User: A tryptophan sits in one of the surface loops of this target, a cysteine proteinase inhibitor from Sesamum. How does the starting minibinder meet it?

Target sequence: MCISKIGGAPYPVEVTPEINDLGRFAVDEYNKKENTLLEFKEVYSAEKQLVNGFNYFLTLEAANEGKNNLYEATVFVTWEDNAKQLTAFKIVKARPGDIYPVEIDLGRFVVEEHNK

Starting binder: QAKPRSKEEQFEAMMDNYEEIVQQYARGNMSDESFRMLQKLMDKKMRRKFPRRRVRRFLRLKRLLRRKLLQ

The two are predicted to dock like this:
């Protein structure tokens, strides 16, 4: 929150079944919030960051209408009770040659700006 | 859906998470200031969520763990 600089540096963690569960949670929460139908596939990598709780930064694959895309998700987990919250979700890379989505209110995809 | 944790499981999680904070600090992944501030924030959360008897136990175990891990 207002103390965003408190914490450790993010560090890589193994993709365990618990980490895959976090990835599935992130996709399920994104789908509920944005009324989408992404299909979770797998977590490729994960980093953990000690804050006032834990941030998990996940790189994951999910299918959007049969097309696999790479996403970055941030899931916050509390220290004491394993409550989880999706705090960020964005597409990392559209396939080459695809028309990049414009920002829309419903699904606010922030495509890593190709023309940046 | 996530399954709710019991009070005992929440307390155990706090201890496990404190241990990880100490380990990351010992590995150089955390500044002195962050280490001190995270400990203060964790203590505040303990005082808000648990009765004073459990908080005292937590603080005692925390001190022993620091000696074990940071020697």
């Amino acid at each position: 929150m207002c103390i965003s600089k408190i914490g450790g540096a993010p560090y890589p963690v193994e993709v365990t079944p618990e980490i895959n569960d976090l990835g599935r949670f992130a996709v399920d929460e994104y789908n509920k919030k944005e009324n989408t139908l992404l299909e979770f596939k797998e977590v490729y990598s994960a980093e953990k960051q000690l804050v006032n709780g834990f941030n998990y930064f996940l790189t994951l694959e999910a299918a959007n209408e049969g097309k696999n895309n790479l996403y970055e998700a941030t899931v916050f987990v509390t220290w004491e009770d394993n409550a989880k919250q999706l705090t960020a979700f964005k597409i990392v890379k559209a396939r080459p040659g695809d028309i990049y989505p414009v920002e829309i209110d419903l699904g606010r995809f922030v495509v890593e700006e190709h023309n940046k | 859906q996530a399954k709710p944790r019991s009070k005992e499981e929440q307390f155990e999680a706090m201890m496990d998470n404190y241990e990880e904070i100490v380990q990351q600090y010992a590995r150089g992944n955390m500044s002195d200031e962050s280490f001190r501030m995270l400990q203060k924030l964790m203590d505040k959360k303990m005082r808000r969520k648990f009765p004073r008897r459990r908080v005292r136990r937590f603080l005692r175990l925390k001190r022993l763990l620091r000696r074990k891990l940071l020697q």

Model: That is the target's W79, and two binder helices gather around it. They also cover a largely nonpolar patch formed by the target's I6, L50, V51 and F54. Nearby, the target offers Y11, positive K48, and acidic E80 and D81. Every structure and binding effect here is computed, with none measured.

User: The first candidate is R48K, in the binder's second helix, where the arginine makes no lasting target contact. What does it do to predicted affinity?

Model: It raises it, so R48K is carried forward. The lysine makes no lasting contact either. Binder Q10 gains a contact with target N82, but nothing clearly links that to the mutation.

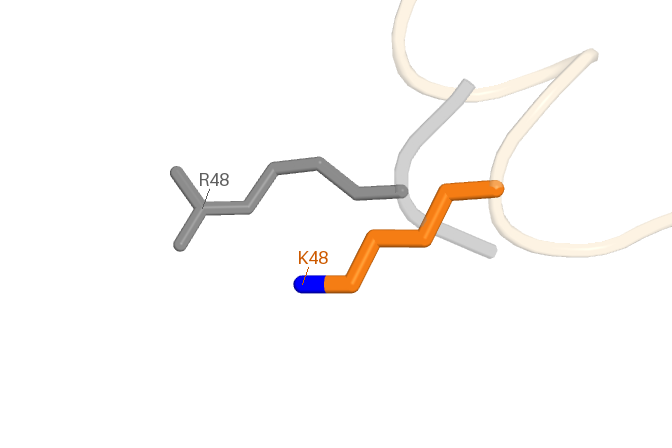
R48K, with no target residue near enough to draw; close-ups show the old side chain in gray, the new in orange and target residues in blue. Only one of the repeated predictions is pictured each time, with dashes for its possible hydrogen bonds; the discussion ignores those that don't recur across predictions.

User: Binder I21, in the first helix, rests against the target's L50 and W79. Rate I21L against the best design so far: helps, hurts, or neutral?

Model: It helps predicted binding and is kept. Leucine touches only L50, while binder E33 picks up target I6 and several other contacts drop away. Leucine generally suits a helix better than isoleucine, which may contribute, but the contacts alone do not explain the gain.

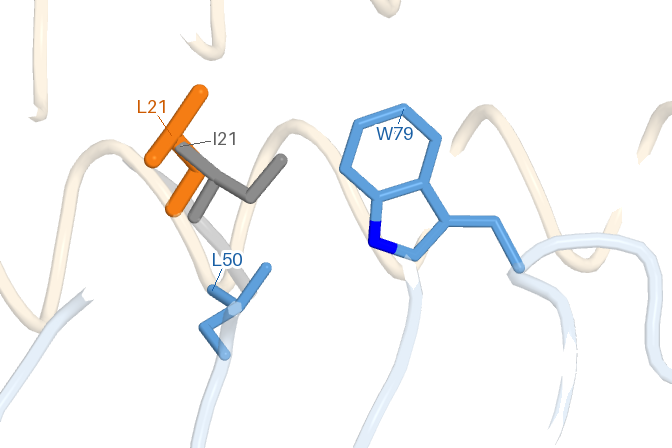
I21L with the target's L50 and W79.

User: Next come L21A and M42Q together. The leucine touches target L50, and the methionine, in the second helix, touches target W79. Does the pair compromise binding?

Model: Yes, severely in the prediction, and it is dropped. The binder has no reliable placement, so there are no new contacts to read. Shrinking one nonpolar side chain and making another polar probably undermines the hydrophobic interface, though their shares cannot be separated.

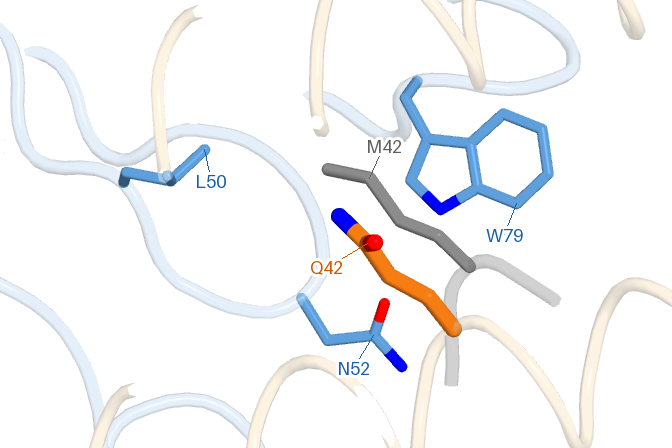
M42Q with the target's L50, N52 and W79.

User: Binder R36, in the second helix, has no regular target partner. Does R36L weaken or strengthen binding?

Model: It strengthens modelled binding and joins the best design so far. Leucine also stays clear of the target, although nearby binder S34 now touches target I6. Any effect is probably indirect, and its cause is unclear.

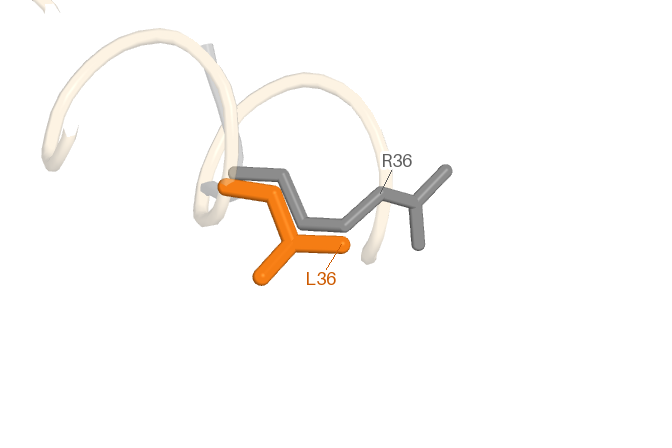
R36L, with the old binder overlaid on the new pose and no target residue near enough to draw.

User: Binder N17, in the first helix, touches target F54 and hydrogen-bonds to the backbone of W79. Binder M37, in the second, lies against target I6. What do N17P and M37Q together do to affinity?

Model: They sharply reduce predicted affinity, and neither is kept. Proline touches F54 and W79 without the hydrogen bond, and glutamine still reaches I6. Proline may distort the helix, or a polar amide may be a poor neighbor for isoleucine. Either could be responsible.

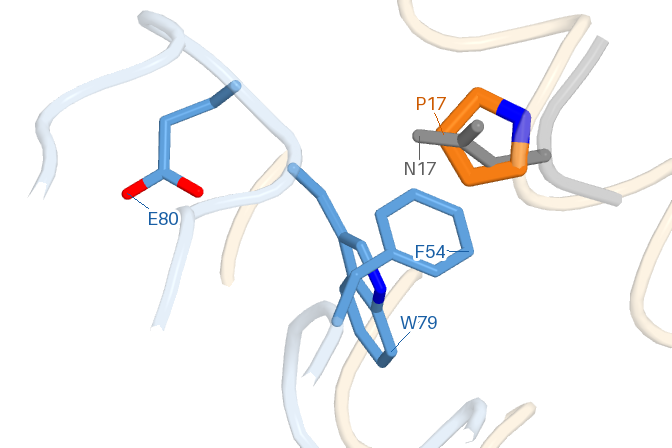
N17P with the target's F54, W79 and E80.

User: Binder R5, in the opening loop, forms a salt bridge with target D81. Binder L41, in the second helix, contacts target N52 and W79. Is R5N with L41I helpful, harmful or neutral?

Model: Harmful to computed binding, so it is set aside. Isoleucine keeps both partners, while asparagine only grazes D81 and N82. Losing a positive charge beside an acidic loop is the likelier cause, though this pair does not isolate it.

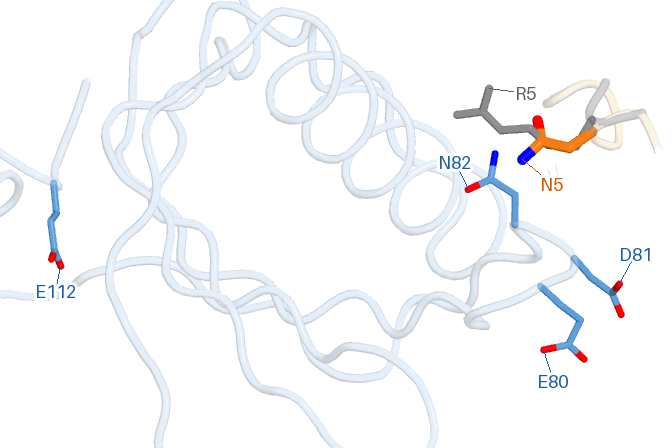
R5N with the target's E80, D81, N82 and E112.

User: Binder Q10, in the first helix, touches the target's E80 and N82. Does Q10L compromise binding relative to the best design so far?

Model: Yes, predicted binding falls, and glutamine stays. Leucine keeps E80 but loses N82, and binder K49 loses its salt bridge to E80. This polar edge of the site probably suits an amide better than a hydrocarbon.

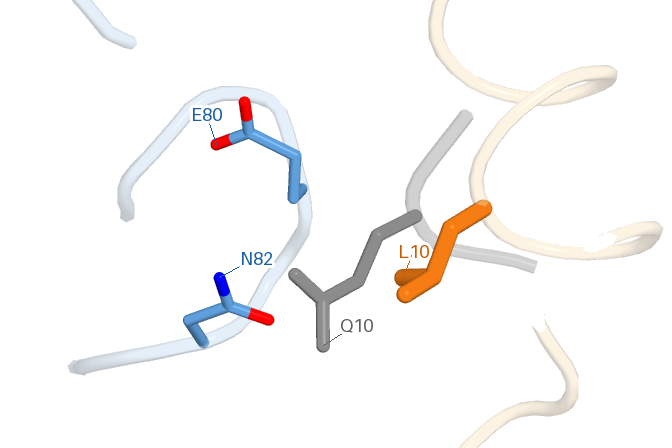
Q10L with the target's E80 and N82.

User: Binder E20, in the first helix, hydrogen-bonds to target Y11, forms a salt bridge with target K48 and touches F54. Does E20D weaken or strengthen binding?

Model: It greatly weakens predicted binding and is discarded. Aspartate keeps the salt bridge but loses Y11 and F54, and binder L38 and L41 come away from W79. Charge alone seems insufficient: glutamate's extra carbon probably lets it reach Y11 and K48 together.

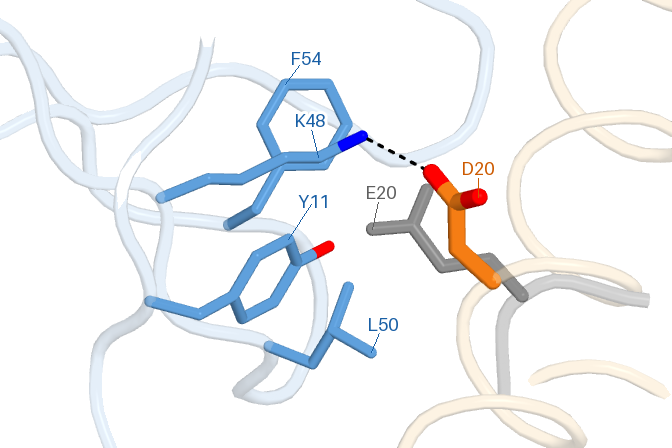
E20D with the target's Y11, K48, L50 and F54.

User: R5E with E20K reverses two binder charges, at the arginine paired with target D81 and the glutamate engaging target Y11, K48 and F54. What happens to affinity?

Model: Predicted affinity drops steeply, and the pair is not kept. No dependable arrangement of the complex emerges. Each new charge would face a like charge on the target, so repulsion is plausible at either position.

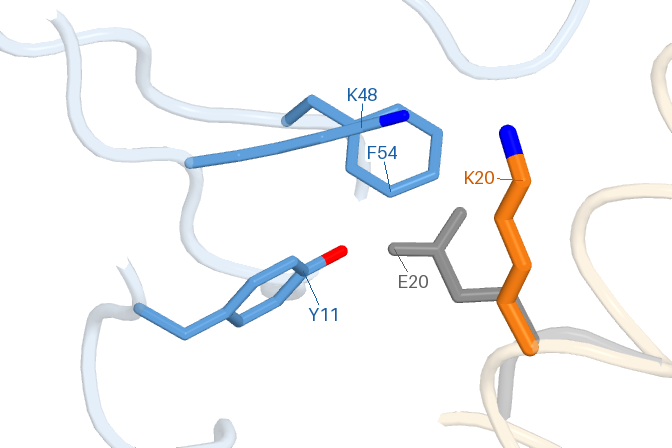
E20K with the target's Y11, K48 and F54, the variant overlaid on the earlier design's pose.

User: Binder N17 touches target F54 and bonds to the W79 backbone, while binder L41 touches target N52 and W79. How would you rate N17A with L41A?

Model: The pair helps in the prediction, and both are carried forward. A17 nestles against F54 and W79, A41 keeps W79, and binder R5 gains a hydrogen bond to the backbone of target D81. Small, helix-friendly alanines may fit comfortably around the tryptophan, although neither earns the credit alone. The asparagine's hydrogen bond appears dispensable.

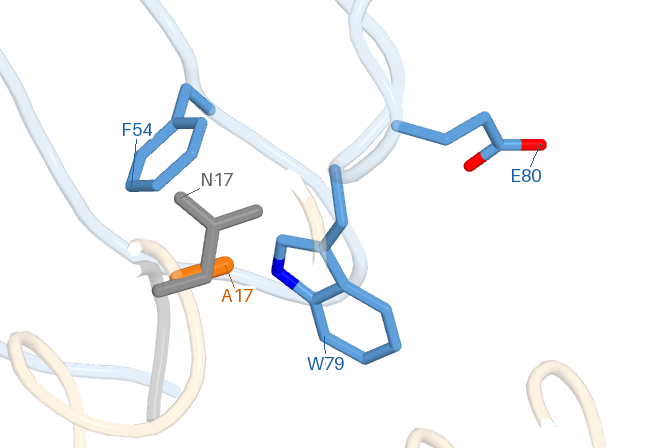
N17A with the target's F54, W79 and E80.

User: Binder K7, in the first helix, has no persistent target contact. Does K7S compromise binding?

Model: No, it roughly matches the best design so far in computed binding, and is not adopted. Serine finds no regular partner either, which suggests the position contributes little to the interface.

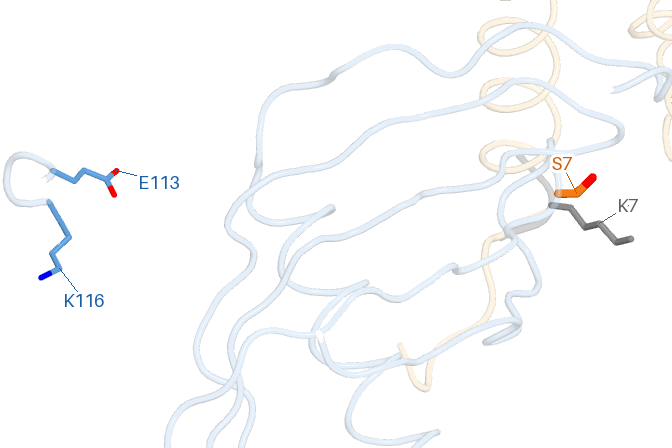
K7S with the target's E113 and K116.

User: Binder A13, in the first helix, touches target E80, and binder A41 touches target W79. Do A13L and A41I together weaken or strengthen binding?

Model: Neither; predicted binding is about steady, and the alanines stay. Leucine keeps E80 and isoleucine adds N52, while binder R5, Q10 and K45 each lose a contact along the target's E80 to N82 loop. There seems to be room for larger side chains, with no net benefit.

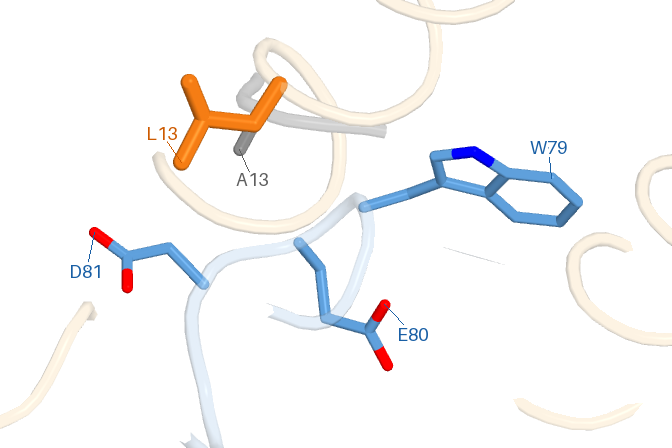
A13L with the target's W79, E80 and D81.

User: Binder K49, in the second helix, forms a salt bridge with target E80. What does K49E do to affinity?

Model: It leaves predicted affinity about where it is, and is not taken up. Glutamate now sits near E80, a like charge, at no apparent cost. This bridge may be exposed enough for water to screen it, and binder K45 still pairs with E80.

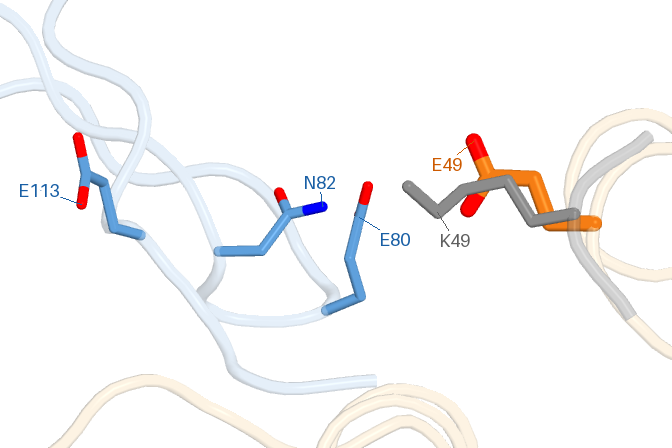
K49E with the target's E80, N82 and E113.

User: Back to binder A13, beside target E80. Rate A13P: helps, hurts, or neutral?

Model: Roughly neutral in the model, so alanine remains. Proline touches E80 and D81, while binder M14 loses E80. Proline often disrupts helices, but this position seems tolerant, as the leucine candidate also suggests.

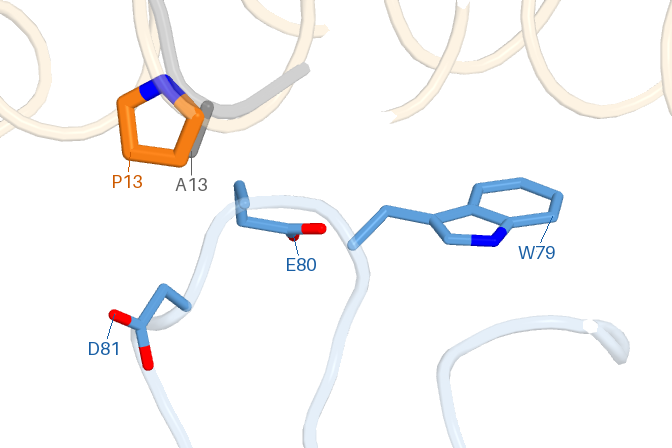
A13P with the target's W79, E80 and D81.

User: Binder L38, in the second helix, fits among the target's I6, V51 and W79. Does L38G compromise binding?

Model: Yes, heavily in the prediction, and leucine is retained. Glycine only brushes I6, and binder R5 shifts from target D81 toward E80 and N82. Removing the side chain probably leaves a hole in the hydrophobic center, and glycine may loosen the helix too.

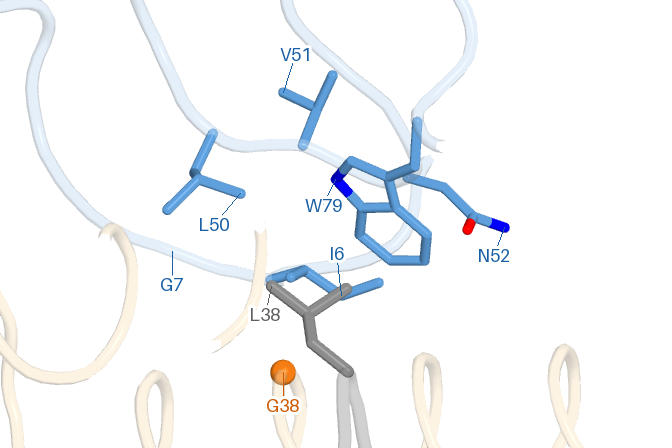
L38G with the target's I6, G7, L50, V51, N52 and W79.

User: Binder M30, in the loop between the helices, covers the target's G7, G8 and L50. Does M30A weaken or strengthen binding?

Model: It weakens modelled binding and is not kept. Alanine makes only faint contact with G8. Methionine's long, flexible side chain probably spans the gap from the glycines to L50, which a methyl group cannot do.

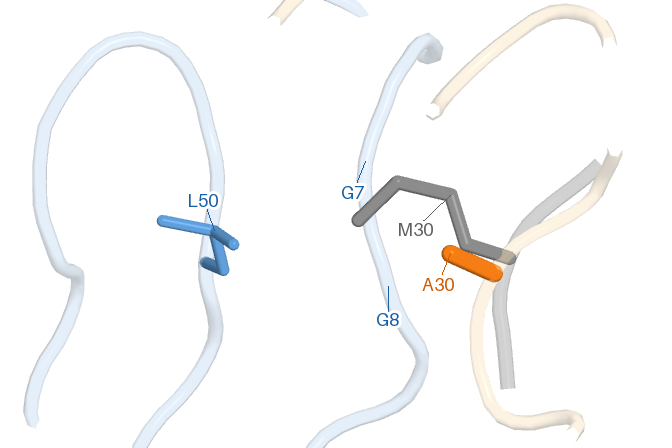
M30A with the target's G7, G8 and L50.

User: Binder E20 still hydrogen-bonds to target Y11, pairs with target K48 and touches F54. What does E20K do to affinity on its own?

Model: It greatly reduces predicted affinity, so glutamate stays. Lysine touches Y11 but loses the hydrogen bond, the salt bridge and the F54 contact. Together with E20D, this suggests the position needs both negative charge and reach.

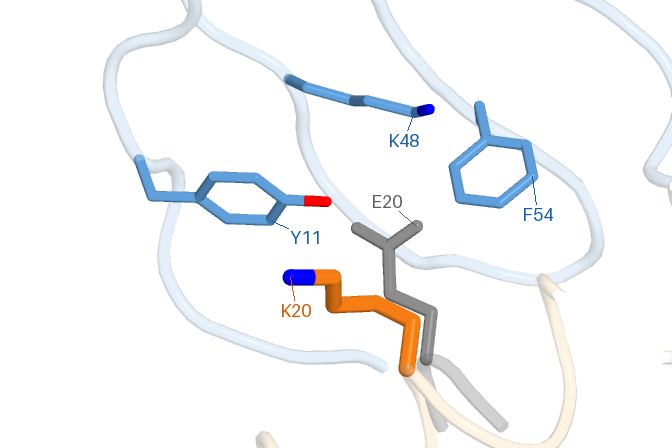
E20K with the target's Y11, K48 and F54.

User: Which design comes out best overall?

Model: The one carrying N17A, I21L, R36L, L41A and R48K. It is predicted to bind far better than the starting design, with a confidently modelled interface.

Final binder: QAKPRSKEEQFEAMMDAYEELVQQYARGNMSDESFLMLQKAMDKKMRKKFPRRRVRRFLRLKRLLRRKLLQ

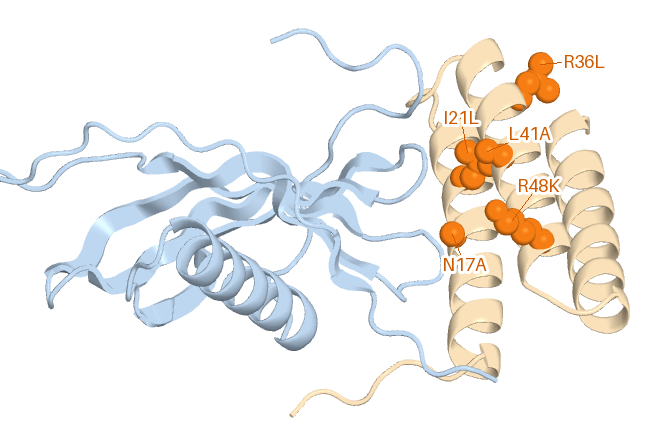
The whole final complex, with the target in pale blue, the binder in pale orange and side chains that differ from the start as orange spheres.

User: What does this target want from a binder?

Model: The predictions favor nonpolar cover over the target's W79, I6, L50 and V51. Binder L38 and M30 have the clearest support, and leucine is preferred to isoleucine at 21. Binder M14, M37 and M42 complete that surface, though none is tested alone. Alanines at 17 and 41 are favored as a pair beside W79.

The most demanding polar position appears to be binder 20, where glutamate reaches the target's Y11 and K48. Along the target's acidic loop, the predictions favor glutamine at binder 10 and, less certainly, arginine at 5. Binder positions 7, 13 and 49 tolerate the changes tried, while L36 and K48 in the binder are favored without directly contacting the target.

The predictions argue against shortening or reversing the charge of binder E20, stripping the side chain from L38 or M30, and putting leucine at 10. They also disfavor L21A with M42Q and N17P with M37Q, where the blame within each pair remains open.